Client: The target is an Hpt domain protein from Clostridia: MDSEVLKNAGIDFERGVARFLGDRRLYESILVNFLSDNTFAQAKEALKNENYINLYECVHMLKGVAGNTDMIKLYCSTGVLCDYLRKWDNIDSYMIIPLFREVEEAYYSVMLGIVTAKEA

The starting nanobody is: EVQLVESGGGVVQPGGSLRLSCAASGFTISDYYLYWYRQAAGIERELIASIYPDGGTNYVDSVKGRFTISRDNSENTMYLQMNSLRAEDTGLYYCAAIRITRRGPLLYYWGQGTLVTVSS

Computed backbone of the complex, before any changes:
Amino acid sequence: MDSEVLKNAGIDFERGVARFLGDRRLYESILVNFLSDNTFAQAKEALKNENYINLYECVHMLKGVAGNTDMIKLYCSTGVLCDYLRKWDNIDSYMIIPLFREVEEAYYSVMLGIVTAKEA
Amino acid sequence: EVQLVESGGGVVQPGGSLRLSCAASGFTISDYYLYWYRQAAGIERELIASIYPDGGTNYVDSVKGRFTISRDNSENTMYLQMNSLRAEDTGLYYCAAIRITRRGPLLYYWGQGTLVTVSS
């Protein structure tokens, strides 16, 4: 896969390969498998339904995947939203919307980057 | 408490065979991605073979057809069968294990190495 395309999409390819102890084949397969992950779609549905428990679980799962695969922008944006949602008793929908937008932008950037890098 | 221990290294003539073992303690290998690396003098550690939880295997070109990686989950042990050994196969051989989780951090462990010397 093209590492420069991935880097521009918020995926640190060199660090990701190093995190997987140099197993480039495994790391690339994990990136491709992310294209089939439904967690973000579930997060959008949870937000639409104001189901903040399920939203937190989905976003926390995305954060874990992003952290293990060096999807830097997605890791940071999901981290910020998780930290906000962890303040359970004081959830304000006006605070969630811009934080979720950051997650969405990072998510689509990653998705497009993986598709583009796979084609190269 | 968690440990990978390599064994089976030694001195062998060119064309000879060795079987390396990597015994795990403190965890079960069944969900782990398992690897053999080697390090020749003055060279960085090189990934040479891998075996995945689903049984899939991969090899670097220089060992393909000569080396066979395998796992025995009931004995909690991974193996490397090395045939048709060459002088350039001389080095310190390490095993490693990686576990991938969706929610938690990436876990990995290294062995301490076993020496293989191929000399006439």

Consultant: All structures and binding changes here are computed predictions, not measurements.

Client: Numbering sequentially along each chain, is the nanobody's N58W variant a stronger binder than the start?

Consultant: No, it is predicted to be about equivalent. Asn58 in CDR2 hydrogen-bonds to the target's Arg25 and rests against it. Tryptophan loses the bond but keeps the packing, where its broad ring may compensate. The start remains the reference, the design to beat.

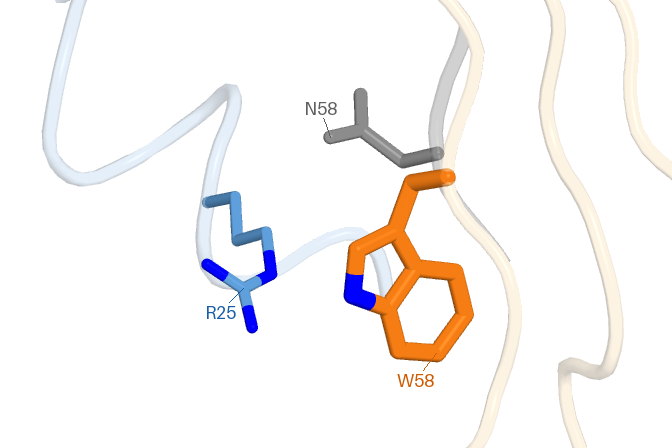
N58W beside target Arg25, with the old side chain gray, the new one orange and the target blue. These views use one predicted model apiece and draw its polar contacts as dashes; the text counts only contacts that most of the models share.

Client: Does R103S show enhanced affinity over the reference?

Consultant: Yes, predicted affinity is enhanced. Arg103 in CDR3 only grazes the target's His60 and Met61, whereas serine settles against Gly64. Elsewhere, binder Tyr35 gains contact with target Leu21, the backbone of binder Arg102 bonds to target Asn68, and binder Tyr108 bonds to the backbone of target Arg19. A smaller side chain may let the loop sit closer. R103S joins the reference.

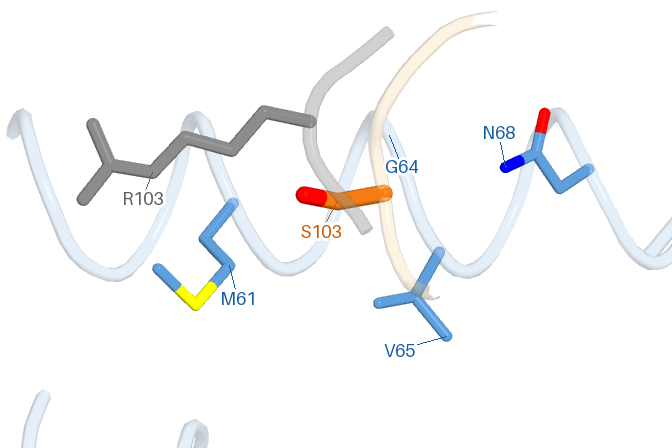
R103S with target Met61, Gly64, Val65 and Asn68.

Client: Might N58L be expected to bind more poorly?

Consultant: Yes, far poorer binding is expected. Leucine cannot reproduce the hydrogen bond to target Arg25, and no reliable binding arrangement emerges. Tryptophan loses that bond harmlessly, though, so its loss alone is no explanation.

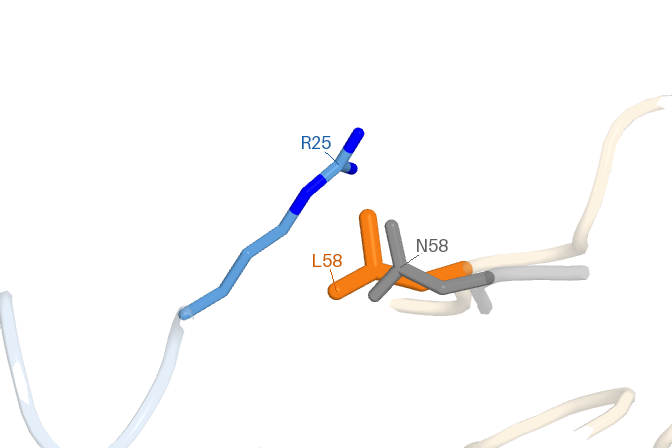
N58L beside target Arg25.

Client: How does L106F affect the thermodynamic favourability of binding?

Consultant: It goes up in the prediction. Both side chains at this CDR3 position lie against the target's Arg19, Phe20 and Asn68, but an aromatic ring may fit that surface more fully. Binder Tyr52 also gains contact with target Leu26, while binder Ile98 leaves target Phe20. The reference now carries R103S and L106F.

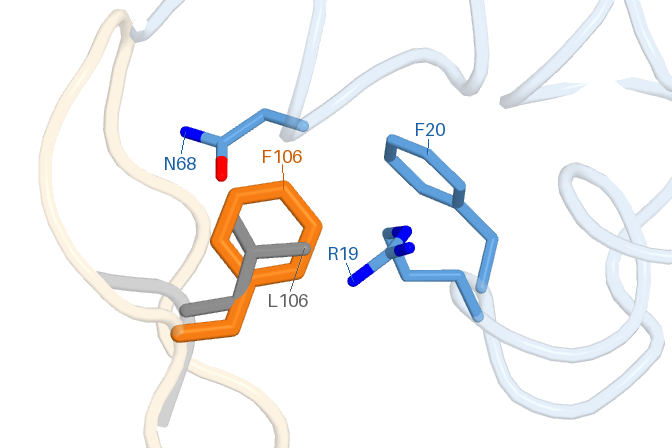
L106F with target Arg19, Phe20 and Asn68.

Client: Is G104H tolerated without loss of affinity?

Consultant: Yes, with predicted affinity essentially unchanged. Either residue at this CDR3 position bonds to target Asn68 through its backbone, which may be why the side chain matters little. The reference keeps glycine.

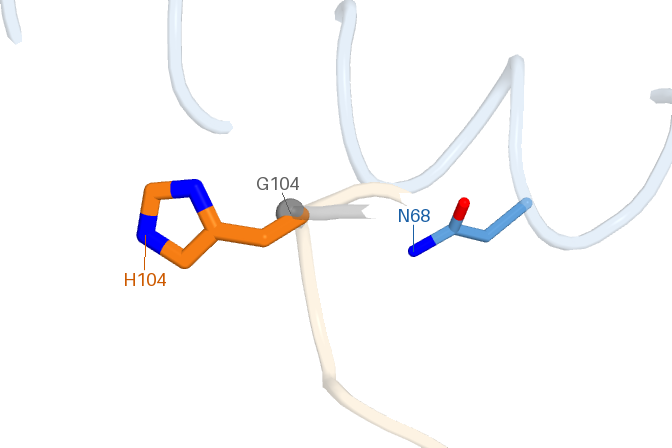
G104H beside target Asn68.

Client: Is Y33W a stronger binder than the reference?

Consultant: No, it is predicted to be much weaker. Tyr33 in CDR1 leans on the target's Leu26, and the tryptophan variant cannot be placed with confidence. The larger ring may not fit there.

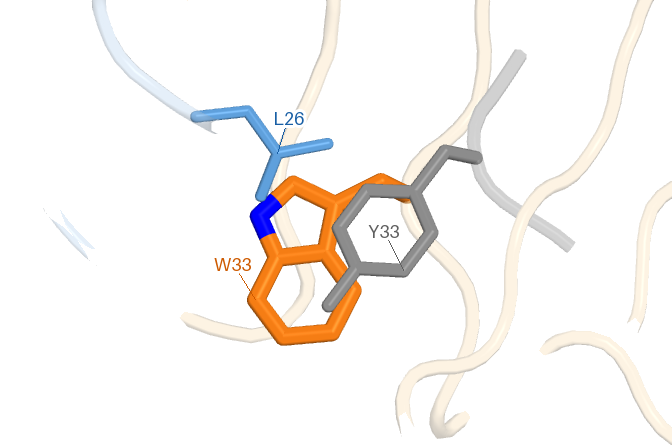
Y33W beside target Leu26.

Client: Does Y33I enhance affinity?

Consultant: No, computed affinity is greatly diminished, with no dependable bound structure. Isoleucine is hydrophobic, so covering target Leu26 seems to take more than a greasy side chain.

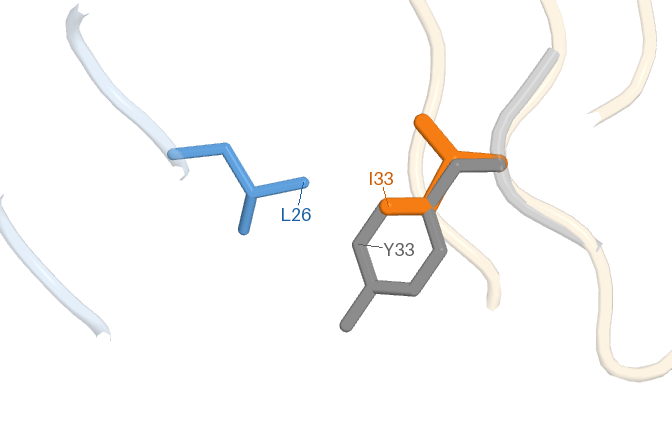
Y33I overlaid on the reference pose, beside target Leu26.

Client: Might R102S bind more poorly?

Consultant: Yes, it should bind far more poorly. Arg102 in CDR3 forms a salt bridge with the target's Asp37, hydrogen-bonds to Thr39, lies along Met61 and Val65, and bonds through its backbone to Asn68. The serine variant has no convincing placement, probably because it lacks both the charge and the reach.

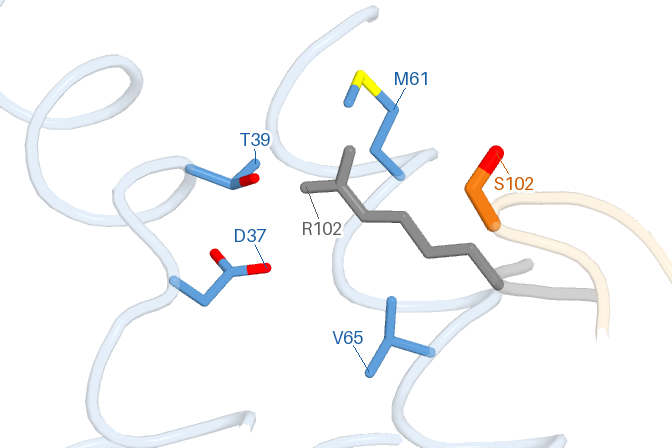
R102S with target Asp37, Thr39, Met61 and Val65.

Client: What does N58R do to the favourability of binding?

Consultant: It goes down sharply in the prediction. Where asparagine bonds to target Arg25, arginine would bring like charges together. Repulsion is plausible, but the modelled complex is too uncertain to show it.

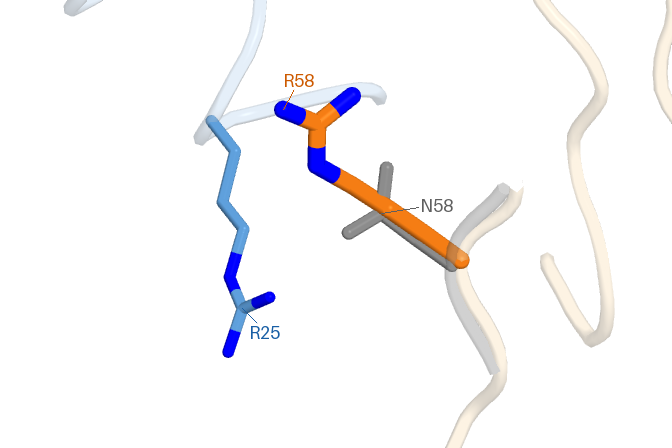
N58R beside target Arg25.

Client: Is the Y108M swap tolerated?

Consultant: No, predicted affinity is lost. Tyr108 in CDR3 touches the target's Arg19 and Leu21 and hydrogen-bonds to the Arg19 backbone. Methionine keeps only the Leu21 contact, and binder Tyr52 slips off target Leu26. Tyrosine's ring and hydroxyl appear better suited to this partly polar spot.

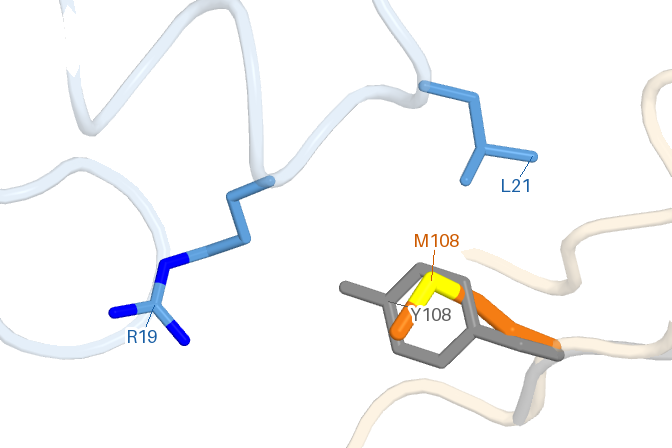
Y108M with target Arg19 and Leu21.

Client: Does Y52W make a stronger binder?

Consultant: No, a much weaker one is predicted. Tyr52 in CDR2 hydrogen-bonds to the target's Asp23 while touching Leu26. With tryptophan, the nanobody's placement becomes unreliable, perhaps because the bulkier ring, lacking a hydroxyl, cannot serve both partners.

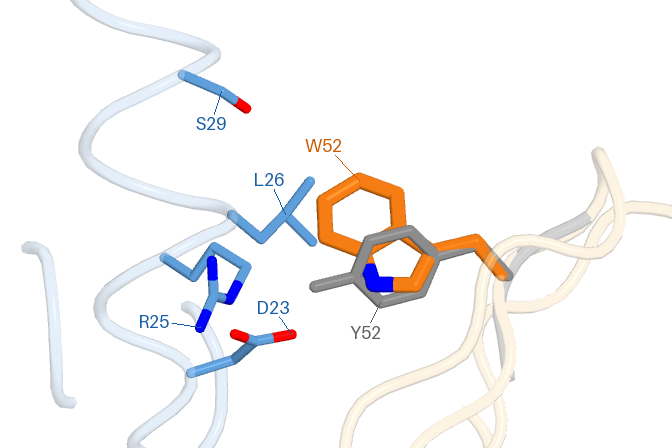
Y52W overlaid on the reference pose, with target Asp23, Arg25, Leu26 and Ser29.

Client: Does F106Y show enhanced affinity over the reference?

Consultant: No, modelled affinity is diminished. Tyrosine keeps phenylalanine's contacts with target Arg19, Phe20 and Asn68 and even adds a hydrogen bond to the Asn68 backbone, so the contacts don't explain this round. Taking the hydroxyl out of water may cost more than the bond returns.

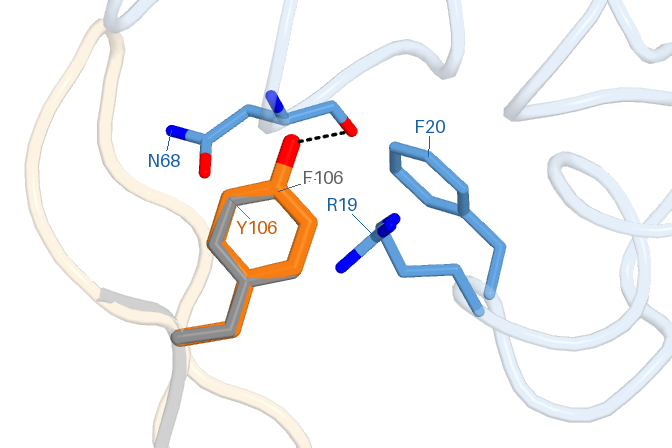
F106Y with target Arg19, Phe20 and Asn68.

Client: Would you expect T101R to bind any less well?

Consultant: Yes, much poorer binding is expected. Thr101 in CDR3 bonds through its backbone to target Asn68, which arginine only brushes. Binder Tyr52, Arg102 and Ser103 also lose their respective contacts with target Leu26, Met61 and Gly64, although binder Ile98 regains target Phe20. This suggests that the loop shifts.

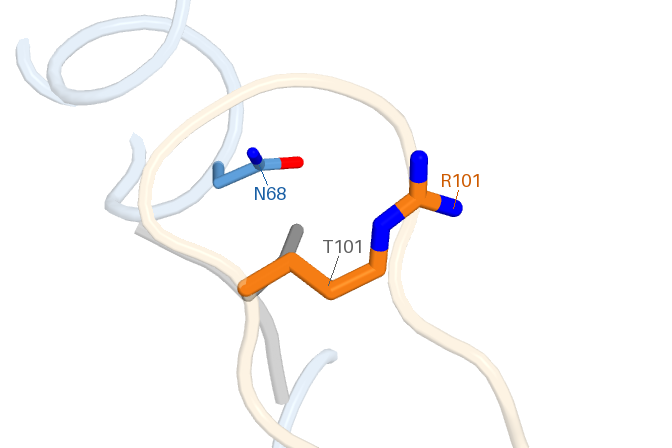
T101R beside target Asn68.

Client: How is the favourability of binding affected by A96I?

Consultant: It is predicted to fall steeply. Ala96, at the base of CDR3, hardly reaches target Leu21, and isoleucine leaves no trustworthy complex. There may be no room for a larger, branched side chain.

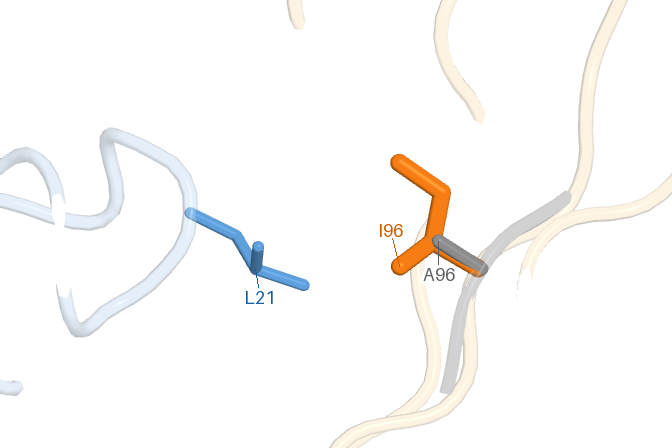
A96I overlaid on the reference pose, beside target Leu21.

Client: Is F106N tolerated without loss of affinity?

Consultant: No, a large loss is predicted. The ring's contacts with target Arg19, Phe20 and Asn68 vanish, and asparagine finds no lasting partner. Binder Pro105 now meets target Arg19 and Phe20, and binder Ser103 replaces Thr101 in bonding through its backbone to target Asn68. Binder Arg102 loses its salt bridge to target Asp37, and binder Tyr52 leaves target Leu26. The ring probably helps hold CDR3 in position.

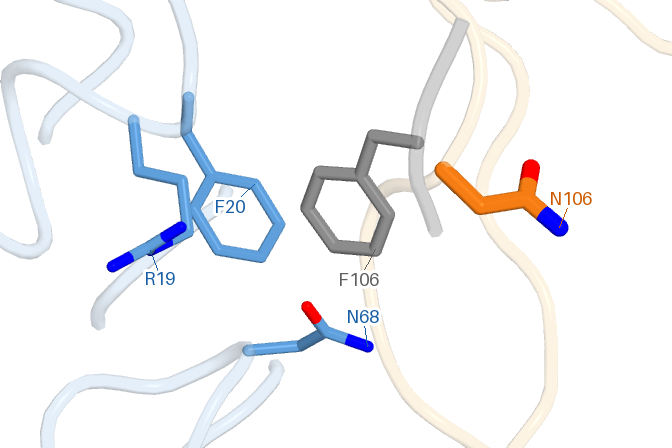
F106N with target Arg19, Phe20 and Asn68.

Client: Is Y33T a stronger binder than the reference?

Consultant: No, it is predicted to be far weaker, with no clear way of docking. Threonine may be too short to cover target Leu26. Since tryptophan and isoleucine also fare badly, tyrosine's particular shape seems to matter.

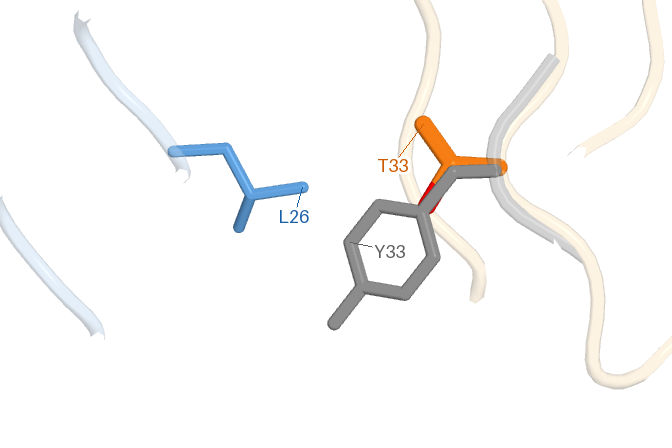
Y33T overlaid on the reference pose, beside target Leu26.

Client: Does N58D enhance affinity?

Consultant: No, expected affinity is greatly diminished. Aspartate could in principle turn asparagine's hydrogen bond with target Arg25 into a salt bridge, yet no credible complex forms. The contacts leave this unexplained, and with arginine also failing, simple charge matching cannot account for this position.

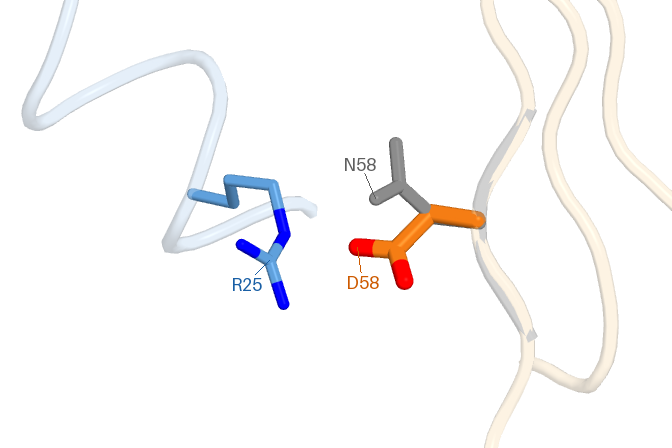
N58D overlaid on the reference pose, beside target Arg25.

Client: Which design comes out best overall?

Consultant: The one carrying R103S and L106F. It is predicted to bind far better than the start, with moderate confidence in its modelled interface.

Its sequence is: EVQLVESGGGVVQPGGSLRLSCAASGFTISDYYLYWYRQAAGIERELIASIYPDGGTNYVDSVKGRFTISRDNSENTMYLQMNSLRAEDTGLYYCAAIRITRSGPFLYYWGQGTLVTVSS

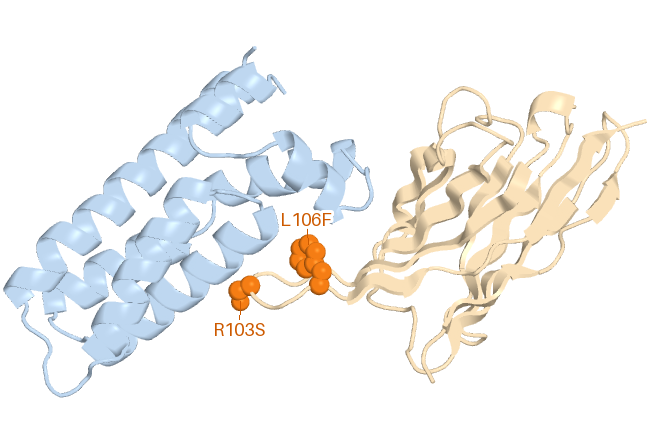
The final complex, with the target pale blue, the binder pale orange and the R103S and L106F side chains as orange spheres.

Client: What does this target want from a binder?

Consultant: The predictions favor hydrophobic and aromatic cover for the target's Arg19, Phe20, Leu21 and Leu26, supplied by binder Tyr33, Tyr52, Ile98, Ile100, Phe106 and Tyr108. At 106, phenylalanine does better than leucine, tyrosine or asparagine.

They also favor specific polar partners: the long, positive Arg102 for target Asp37, Tyr35 and Tyr52 for target Asp23, Tyr37 for the backbone of target Leu21, and Asn58 for target Arg25, though tryptophan serves about equally at 58. The roles of binder Tyr35, Tyr37, Ile98 and Ile100 rest on modelled contacts alone.

CDR3 does best with its backbone bonded to target Asn68, with threonine at 101 and a small serine at 103. The predictions argue against extra bulk at binder positions 52, 96 and 101, against leucine or a charge at 58, and against replacing Tyr33, Arg102 or Tyr108.